The target is a DUF2384 domain-containing protein from Chromatiales.

Target sequence: MTLAVATNNASKDKAMVLAKALFNAGRGLGLSQTLIGRIVGKNRSTITRSGVDPESQNGQLALLLVRCYRSLYALMDGNEEQMKHWMHTPNRHTGGIPAEQMLSVAGLVHVYDYLEAIRGKV

Starting nanobody, numbered sequentially along the chain: QVQLVESGGGVVQTGDSLMLSCTVSGHTSNIKAMGWFRQTPRKQREFVAAIFVSVGLTIYGNSVKGRFTVSRDNAKNMVYLRMNSLKPEDTAVYFCAVLRKPYGSIESPESYNYWGQGTQVTVSS

Predicted starting complex, target first:
Amino acid sequence: MTLAVATNNASKDKAMVLAKALFNAGRGLGLSQTLIGRIVGKNRSTITRSGVDPESQNGQLALLLVRCYRSLYALMDGNEEQMKHWMHTPNRHTGGIPAEQMLSVAGLVHVYDYLEAIRGKV
Amino acid sequence: QVQLVESGGGVVQTGDSLMLSCTVSGHTSNIKAMGWFRQTPRKQREFVAAIFVSVGLTIYGNSVKGRFTVSRDNAKNMVYLRMNSLKPEDTAVYFCAVLRKPYGSIESPESYNYWGQGTQVTVSS
Repeated sequence: MTLAVATNNASKDKAMVLAKALFNAGRGLGLSQTLIGRIVGKNRSTITRSGVDPESQNGQLALLLVRCYRSLYALMDGNEEQMKHWMHTPNRHTGGIPAEQMLSVAGLVHVYDYLEAIRGKV
Repeated sequence: QVQLVESGGGVVQTGDSLMLSCTVSGHTSNIKAMGWFRQTPRKQREFVAAIFVSVGLTIYGNSVKGRFTVSRDNAKNMVYLRMNSLKPEDTAVYFCAVLRKPYGSIESPESYNYWGQGTQVTVSS
């Protein structure tokens, strides 16, 4: 009982931490909270109220989006205007507009793979 | 260009487990995801499960979530489908497929570039 209660609190804390990171990443990338919900498959109000469990499928998508943000942040030296521009500009290397590509799971993974590849080359 | 060969199909009883394998050969670079689909006569292929190569993310169809597990052996270019708690409704030809393009729905058969010939799974009552 005590262990189960402590586990639930830790799981809730992790879910709320991920939700905060997710919305922060979305703001830096120029993605609305509604659009973030579409990307991760969980509506904005549920994310705000209950968080996103990192072990769930929605949470794994959220983690990928947060990692995209961190990679782009590092590549652009924290310049959020440049980051938002990159997200919304056609990119020959990714084959589309990154913000639109992220609307599918395959597109999100593709953008992530691209950012990891160019970050790893430096 | 890419060859896919499924194996492991057969006849089993309700409640049994079965593991399907898919060997992927030929030009295997730029594979983004490996998927499993199933089909009964006169129906469209139904999405079962998929795994993304780079990140290991797995996606499951609602009818198999919690019962089936997709995994891969990157060194051998193999993908597996472990099927637990099998039901008669799981009876179908199971196909392995490869997605190389960066777009499309992982759950849509139209998104996949290459397909195996399929393996029959039959679950008796």

Every structure and binding outcome here is a prediction drawn from a modelled interface, not a measurement.

Step 1. How does the starting nanobody respond to Val53Arg and Thr58Lys in CDR2?

Prediction: It ranks far higher and becomes the template, the best design so far, on which further mutations are made. Position 53 has no stable target contact before or after, and position 58 still only grazes target Gln57. Binder Lys32 gains a hydrogen bond to target His110, so the benefit may be indirect.

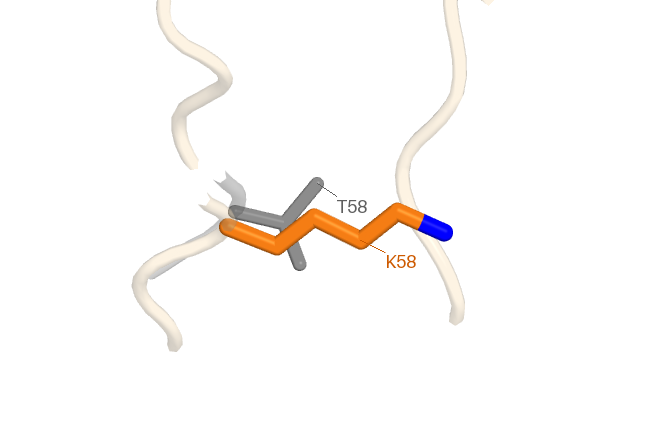
Thr58Lys, with no target residue near enough to draw; close-ups show old side chains in gray, new ones in orange and target residues in blue. The close-ups each come from a single predicted structure, whose polar contacts are dashed; the discussion ignores those that don't recur across predictions.

Step 2. What follows from Ser54Thr in CDR2 and Pro102Leu in CDR3?

Prediction: The variant ranks lower, so the template stays. Thr54 keeps the hydrogen bond to target Asp113 and adds packing, while Leu102 reaches beyond target His110 to Ala106 and Val109. However, binder Lys32 loses both its hydrogen bond to His110 and its salt bridge with Asp113, which may outweigh the added packing.

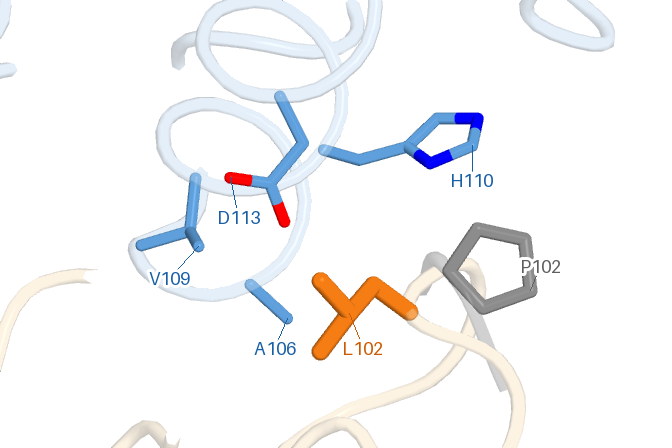
Pro102Leu with target Ala106, Val109, His110 and Asp113.

Step 3. How do Leu57Tyr and Lys58Ala fare in CDR2?

Prediction: They rank lower and are dropped. Where leucine rests on target Leu61, the larger tyrosine also covers Gln57, Gln60 and Val105. Ala58 forms a backbone hydrogen bond to target Gln57, and binder Tyr103 meets target His110. But binder Ile59 leaves Gln57 and binder Lys32 loses His110, suggesting that the new contacts displace useful ones.

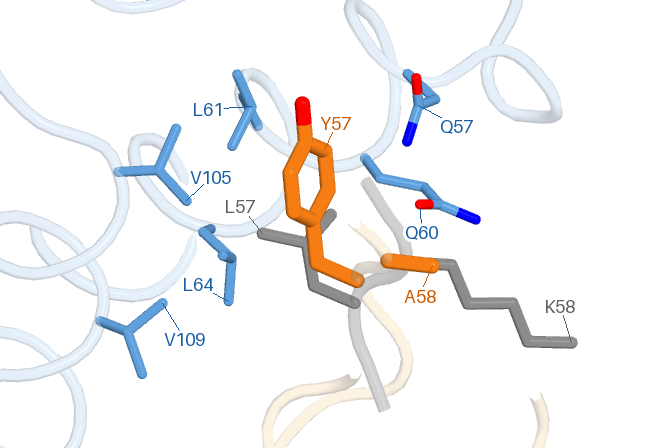
Leu57Tyr and Lys58Ala with target Gln57, Gln60, Leu61, Leu64, Val105 and Val109.

Step 4. What happens with Val55Thr in CDR2 and Leu99Tyr in CDR3?

Prediction: This pair ranks higher and enters the template. The more polar Thr55 keeps target Tyr112 but gives up Leu64 and Val109, and binder Lys32 loses its salt bridge. Tyr99 lies against target Ala106, where leucine had no lasting contact. A ring covering that small nonpolar side chain plausibly explains the gain, though neither mutation is tested alone.

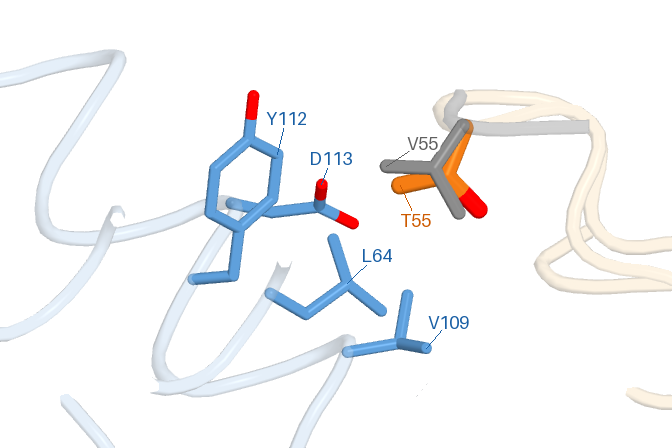
Val55Thr with target Leu64, Val109, Tyr112 and Asp113.

Step 5. Where do Ser54Gln in CDR2 and Tyr99Phe in CDR3 leave the design?

Prediction: It ranks lower, and the template holds. Phe99 meets target Ala106 just as tyrosine does, but Gln54 only brushes target Asp113, losing serine's hydrogen bond. A short hydroxyl side chain may fit this carboxylate better than a long amide, although removing the tyrosine hydroxyl could also matter.

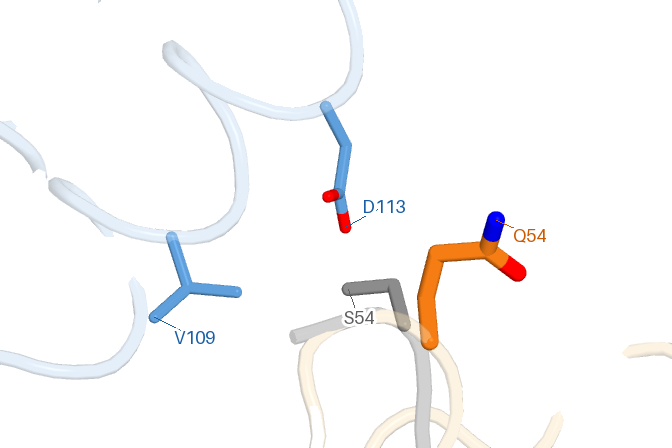
Ser54Gln with target Val109 and Asp113.

Step 6. What do Tyr99Ile and Tyr103Phe do in CDR3?

Prediction: The result ranks far lower and is set aside. Ile99 loses the contact with target Ala106, consistent with a ring reaching where a branched aliphatic chain cannot. Phe103 settles against target Gln101 and His110, whereas tyrosine only skimmed Ala106. Binder Lys32 also loses its bond to His110, so the drop has several possible sources.

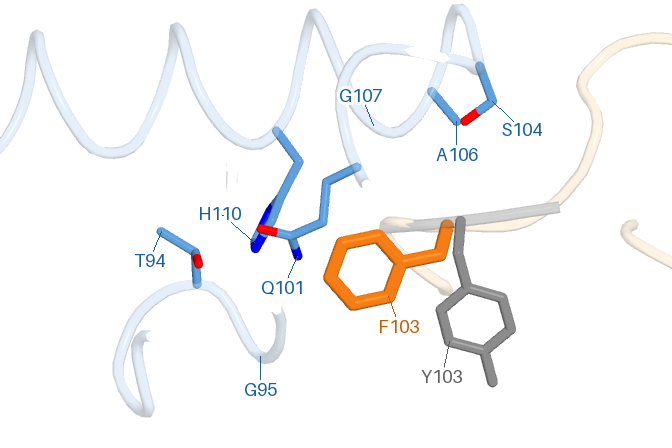
Tyr103Phe with target Thr94, Gly95, Gln101, Ser104, Ala106, Gly107 and His110.

Step 7. How do Leu57Phe and Ile59Met in CDR2 compare with the template?

Prediction: They rank lower and are not kept. Phe57 spreads from target Leu61 onto Gln57, Gln60 and Val105, and binder Lys32 regains its salt bridge with target Asp113. Met59 retains target Val105 but loses Gln57. As in step 3, a ring at binder position 57 accompanies a lost contact at 59, perhaps through crowding.

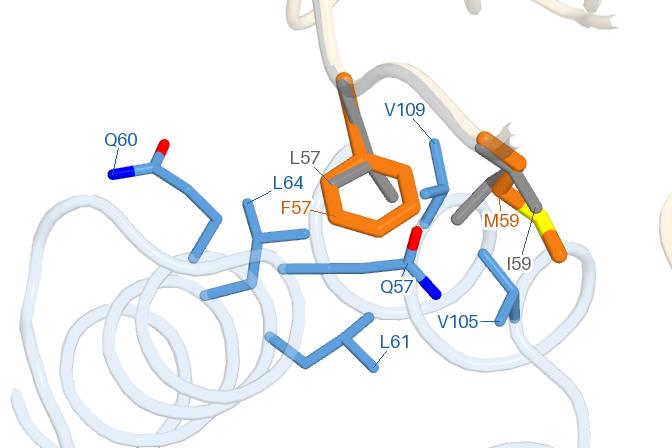
Leu57Phe and Ile59Met with target Gln57, Gln60, Leu61, Leu64, Val105 and Val109.

Step 8. What comes of Lys101Arg, Pro102Ile and Ser111Glu in CDR3?

Prediction: The trio ranks higher, giving a new template. Arg101 grazes target Ala106 as lysine did, Ile102 takes over proline's contact with target His110, and position 111 still has no stable partner. These unchanged contacts do not explain the gain.

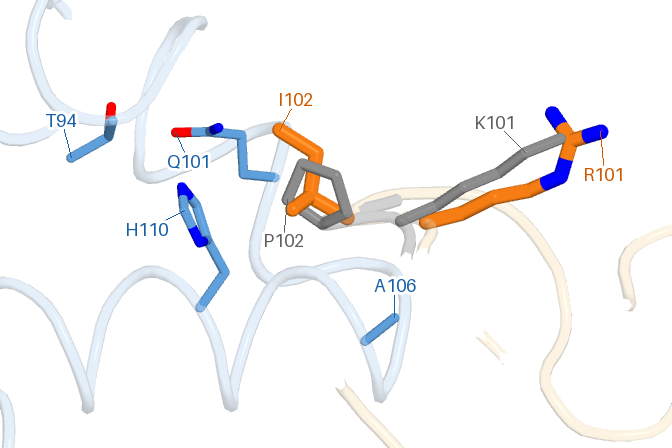
Pro102Ile and Lys101Arg with target Thr94, Gln101, Ala106 and His110.

Step 9. What is the effect of Leu57Glu in CDR2 with Tyr99Gly and Ile102Thr in CDR3?

Prediction: The design ranks far lower and is discarded. It cannot be placed reliably on the target, so its contacts are unknown. In the template, these residues cover target Gln60 and Leu61, Ala106, and His110, respectively. Substituting a charge, a glycine and a small polar group probably removes too much nonpolar surface.

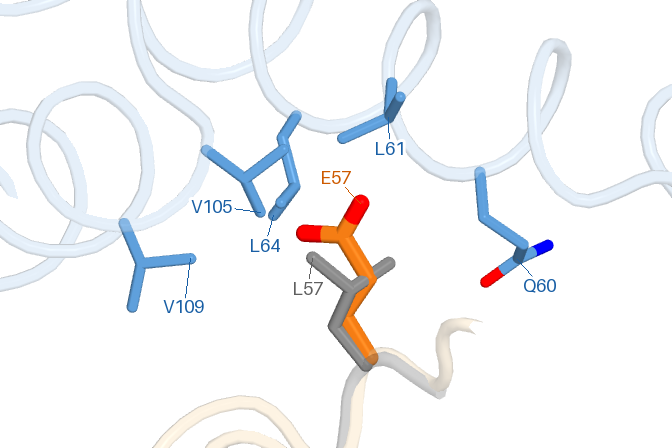
Leu57Glu, laid onto the template's pose, with target Gln60, Leu61, Leu64, Val105 and Val109.

Step 10. What does Tyr103Glu in CDR3 do on its own?

Prediction: It ranks higher and joins the template. Tyrosine lightly touches target Ser104 and Ala106; glutamate adds equally light contacts with Gly95, Gln101 and Gly107. Next door, binder Gly104 gains a backbone hydrogen bond to target Ser104. Replacing the bulky ring with a flexible polar chain may let the loop settle against this fairly polar patch.

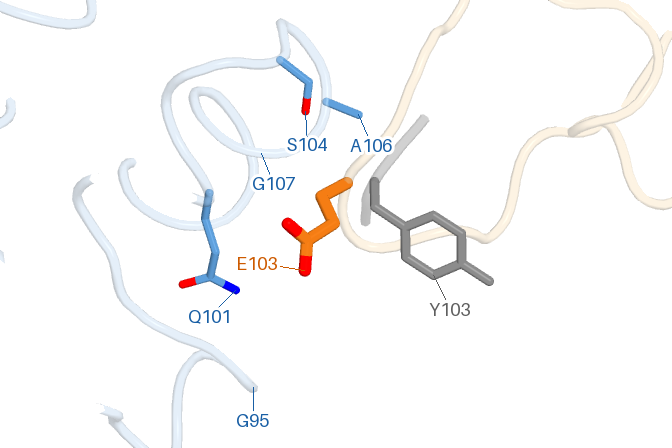
Tyr103Glu with target Gly95, Gln101, Ser104, Ala106 and Gly107.

Step 11. How does the template take Ile59Val in CDR2 with Tyr99Arg and Ile102Pro in CDR3?

Prediction: These mutations rank lower and are left behind. The shorter Val59 loosens against target Gln57 and Val105, Arg99 only brushes target Ala106, and Pro102 keeps target His110 but loses Gly95. Binder Glu103 gains packing and a hydrogen bond with target Gln101, apparently too little to offset this and the hydrogen bonds lost by binder Lys32 and Gly104.

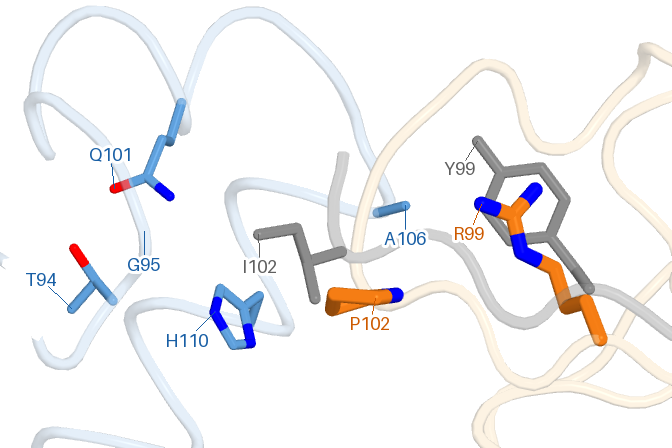
Ile102Pro and Tyr99Arg with target Thr94, Gly95, Gln101, Ala106 and His110.

Step 12. What does Phe52Leu alone do in CDR2?

Prediction: It ranks far lower, and phenylalanine stays. The ring spans target Val105, Ala106 and Val109, a nonpolar patch on one helix face, while leucine reaches only Val109. With no other mutation involved, the drop belongs to this position, which seems to need breadth as well as hydrophobicity.

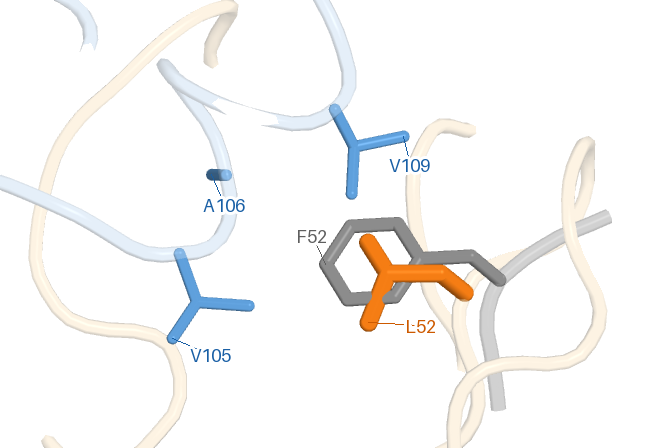
Phe52Leu with target Val105, Ala106 and Val109.

Step 13. What about Lys32Tyr in CDR1 with Leu57Ile and Ile59Asn in CDR2?

Prediction: The combination ranks far lower, leaving the template in place. No dependable binding arrangement emerges. The mutations replace the lysine bonded to target His110, reshape the side chain on target Leu61, and put an amide where isoleucine covered target Gln57 and Val105. Any of these could contribute.

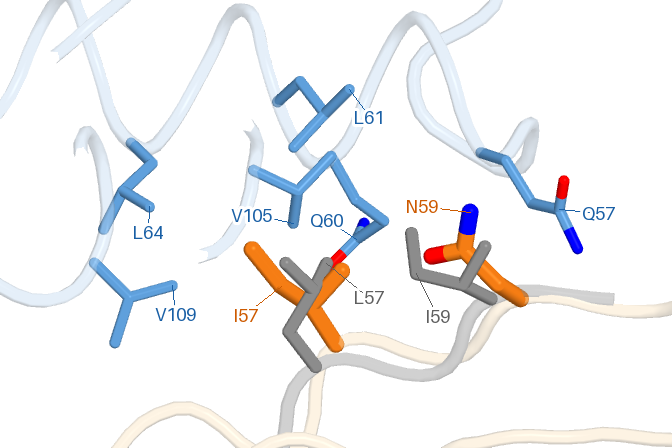
Leu57Ile and Ile59Asn with target Gln57, Gln60, Leu61, Leu64, Val105 and Val109.

Step 14. How does Phe52Leu fare alongside Thr55Asp in CDR2?

Prediction: The pair ranks far lower and is dropped, with its position on the target uncertain. Asp55 replaces the threonine on target Tyr112 and might be repelled by target Asp113. Since Phe52Leu already causes a large drop alone, the aspartate's share is unknown.

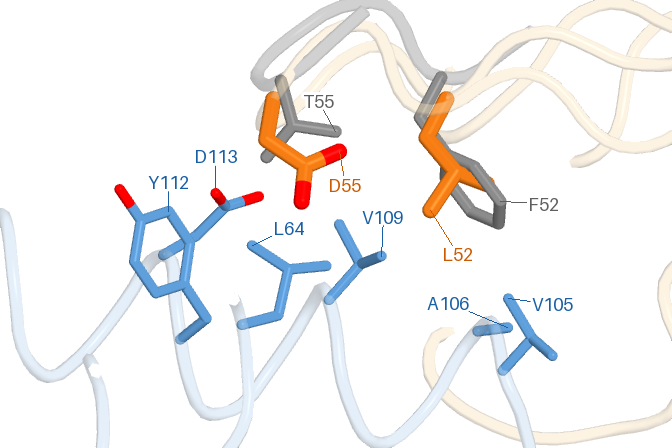
Thr55Asp and Phe52Leu, laid onto the template's pose, with target Leu64, Val105, Ala106, Val109, Tyr112 and Asp113.

Step 15. What results from Arg101His and Ile102Tyr in CDR3?

Prediction: This variant ranks lower, so the template stands. His101, like arginine, skims target Ala106. Tyr102 keeps target His110 and trades Gly95 for a hydrogen bond between its backbone and that of target Gly107. Binder Glu103 bonds to target Gln101, but binder Lys32 loses His110, perhaps because the ring crowds that site.

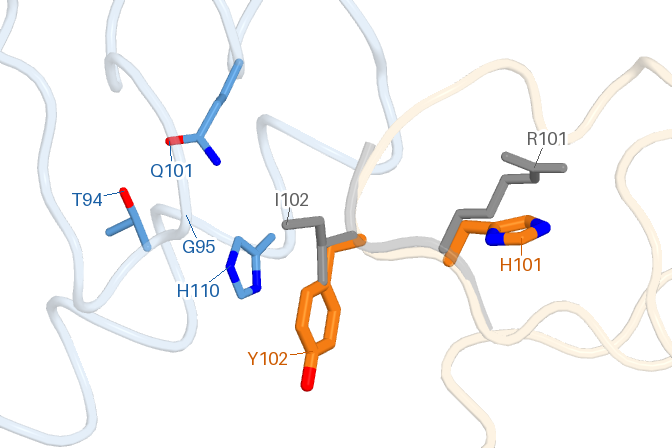
Ile102Tyr and Arg101His with target Thr94, Gly95, Gln101 and His110.

Step 16. Where do Phe52Ala in CDR2 and Glu103Gly in CDR3 rank?

Prediction: Far lower, and neither is kept. The modelled complex is too uncertain for reading contacts. Alanine is probably too small to cover target Val105, Ala106 and Val109, while glycine removes the side chain that skirted target Gln101 and Ser104 and may loosen the loop.

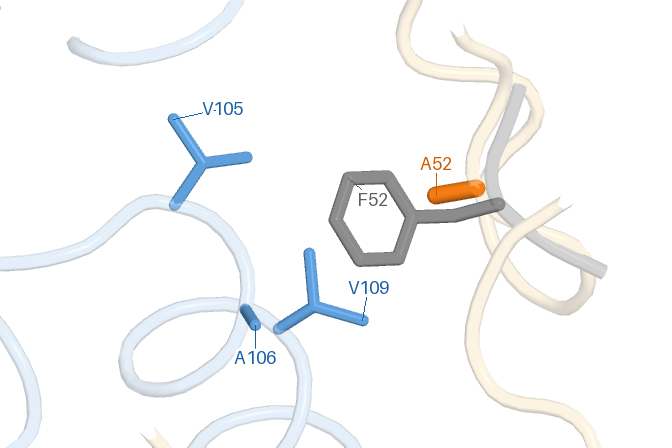
Phe52Ala with target Val105, Ala106 and Val109.

Step 17. What do Phe52Val, Lys58Asn and Ile59Gln do together in CDR2?

Prediction: They rank far lower, and the template is unchanged. Val52 holds only target Val109, and Gln59 makes just glancing contact with target Gln57, Leu61 and Val105. Asn58 gains hydrogen bonds to target Gln60, binder Glu103 bonds to target Gln101, and binder Lys32 meets target His110 and recovers its salt bridge with Asp113. These additions apparently cannot replace the lost nonpolar packing.

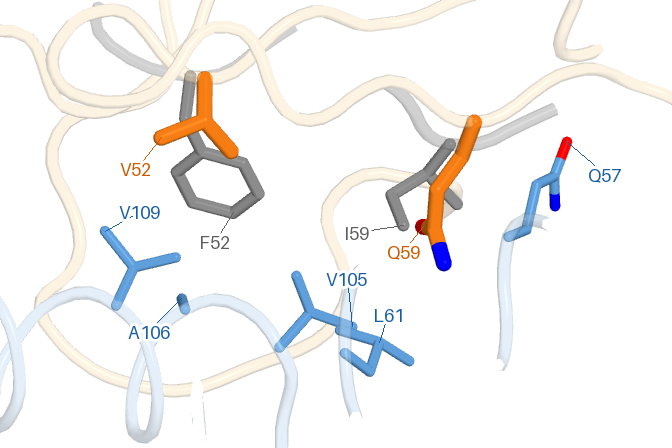
Phe52Val and Ile59Gln with target Gln57, Leu61, Val105, Ala106 and Val109.

The best design comes from step 10 and ranks far higher than the start, with a confidently predicted interface. It carries Val53Arg, Val55Thr, Thr58Lys, Leu99Tyr, Lys101Arg, Pro102Ile, Tyr103Glu and Ser111Glu.

Final sequence: QVQLVESGGGVVQTGDSLMLSCTVSGHTSNIKAMGWFRQTPRKQREFVAAIFRSTGLKIYGNSVKGRFTVSRDNAKNMVYLRMNSLKPEDTAVYFCAVYRRIEGSIESPEEYNYWGQGTQVTVSS

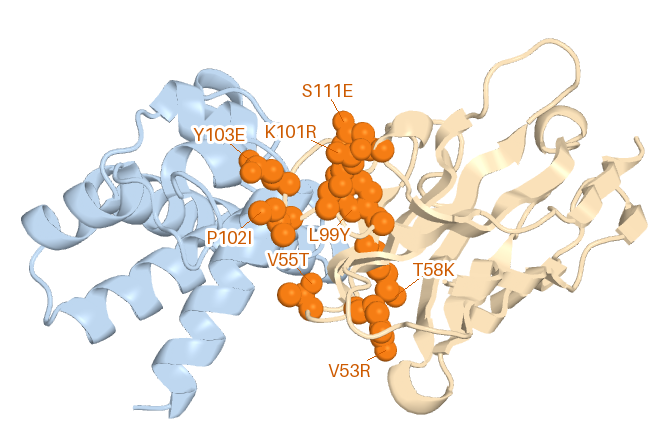
The final complex, with the target pale blue, the binder pale orange and side chains that differ from the start as orange spheres.

The predictions favor a binder that covers the target's nonpolar helix face at Val105, Ala106 and Val109. The clearest requirement is the broad ring of binder Phe52. Around it, the favored design places Tyr99 on target Ala106, Leu57 on target Leu61, Ile59 on target Gln57 and Val105, Thr55 on target Tyr112, and Ile102 on target Gly95 and His110, though these choices are tested only in combinations.

At the edges, the predictions favor hydrogen bonds from binder Lys32 to target His110 and from binder Ser54 to target Asp113, plus glutamate at binder position 103, beside the backbone bond from binder Gly104 to target Ser104. They argue against shrinking Phe52 and, less directly, against rings at binder positions 57 and 102 or trading nonpolar packing for polar groups. Extra contacts often accompany a lower rank when established ones are lost.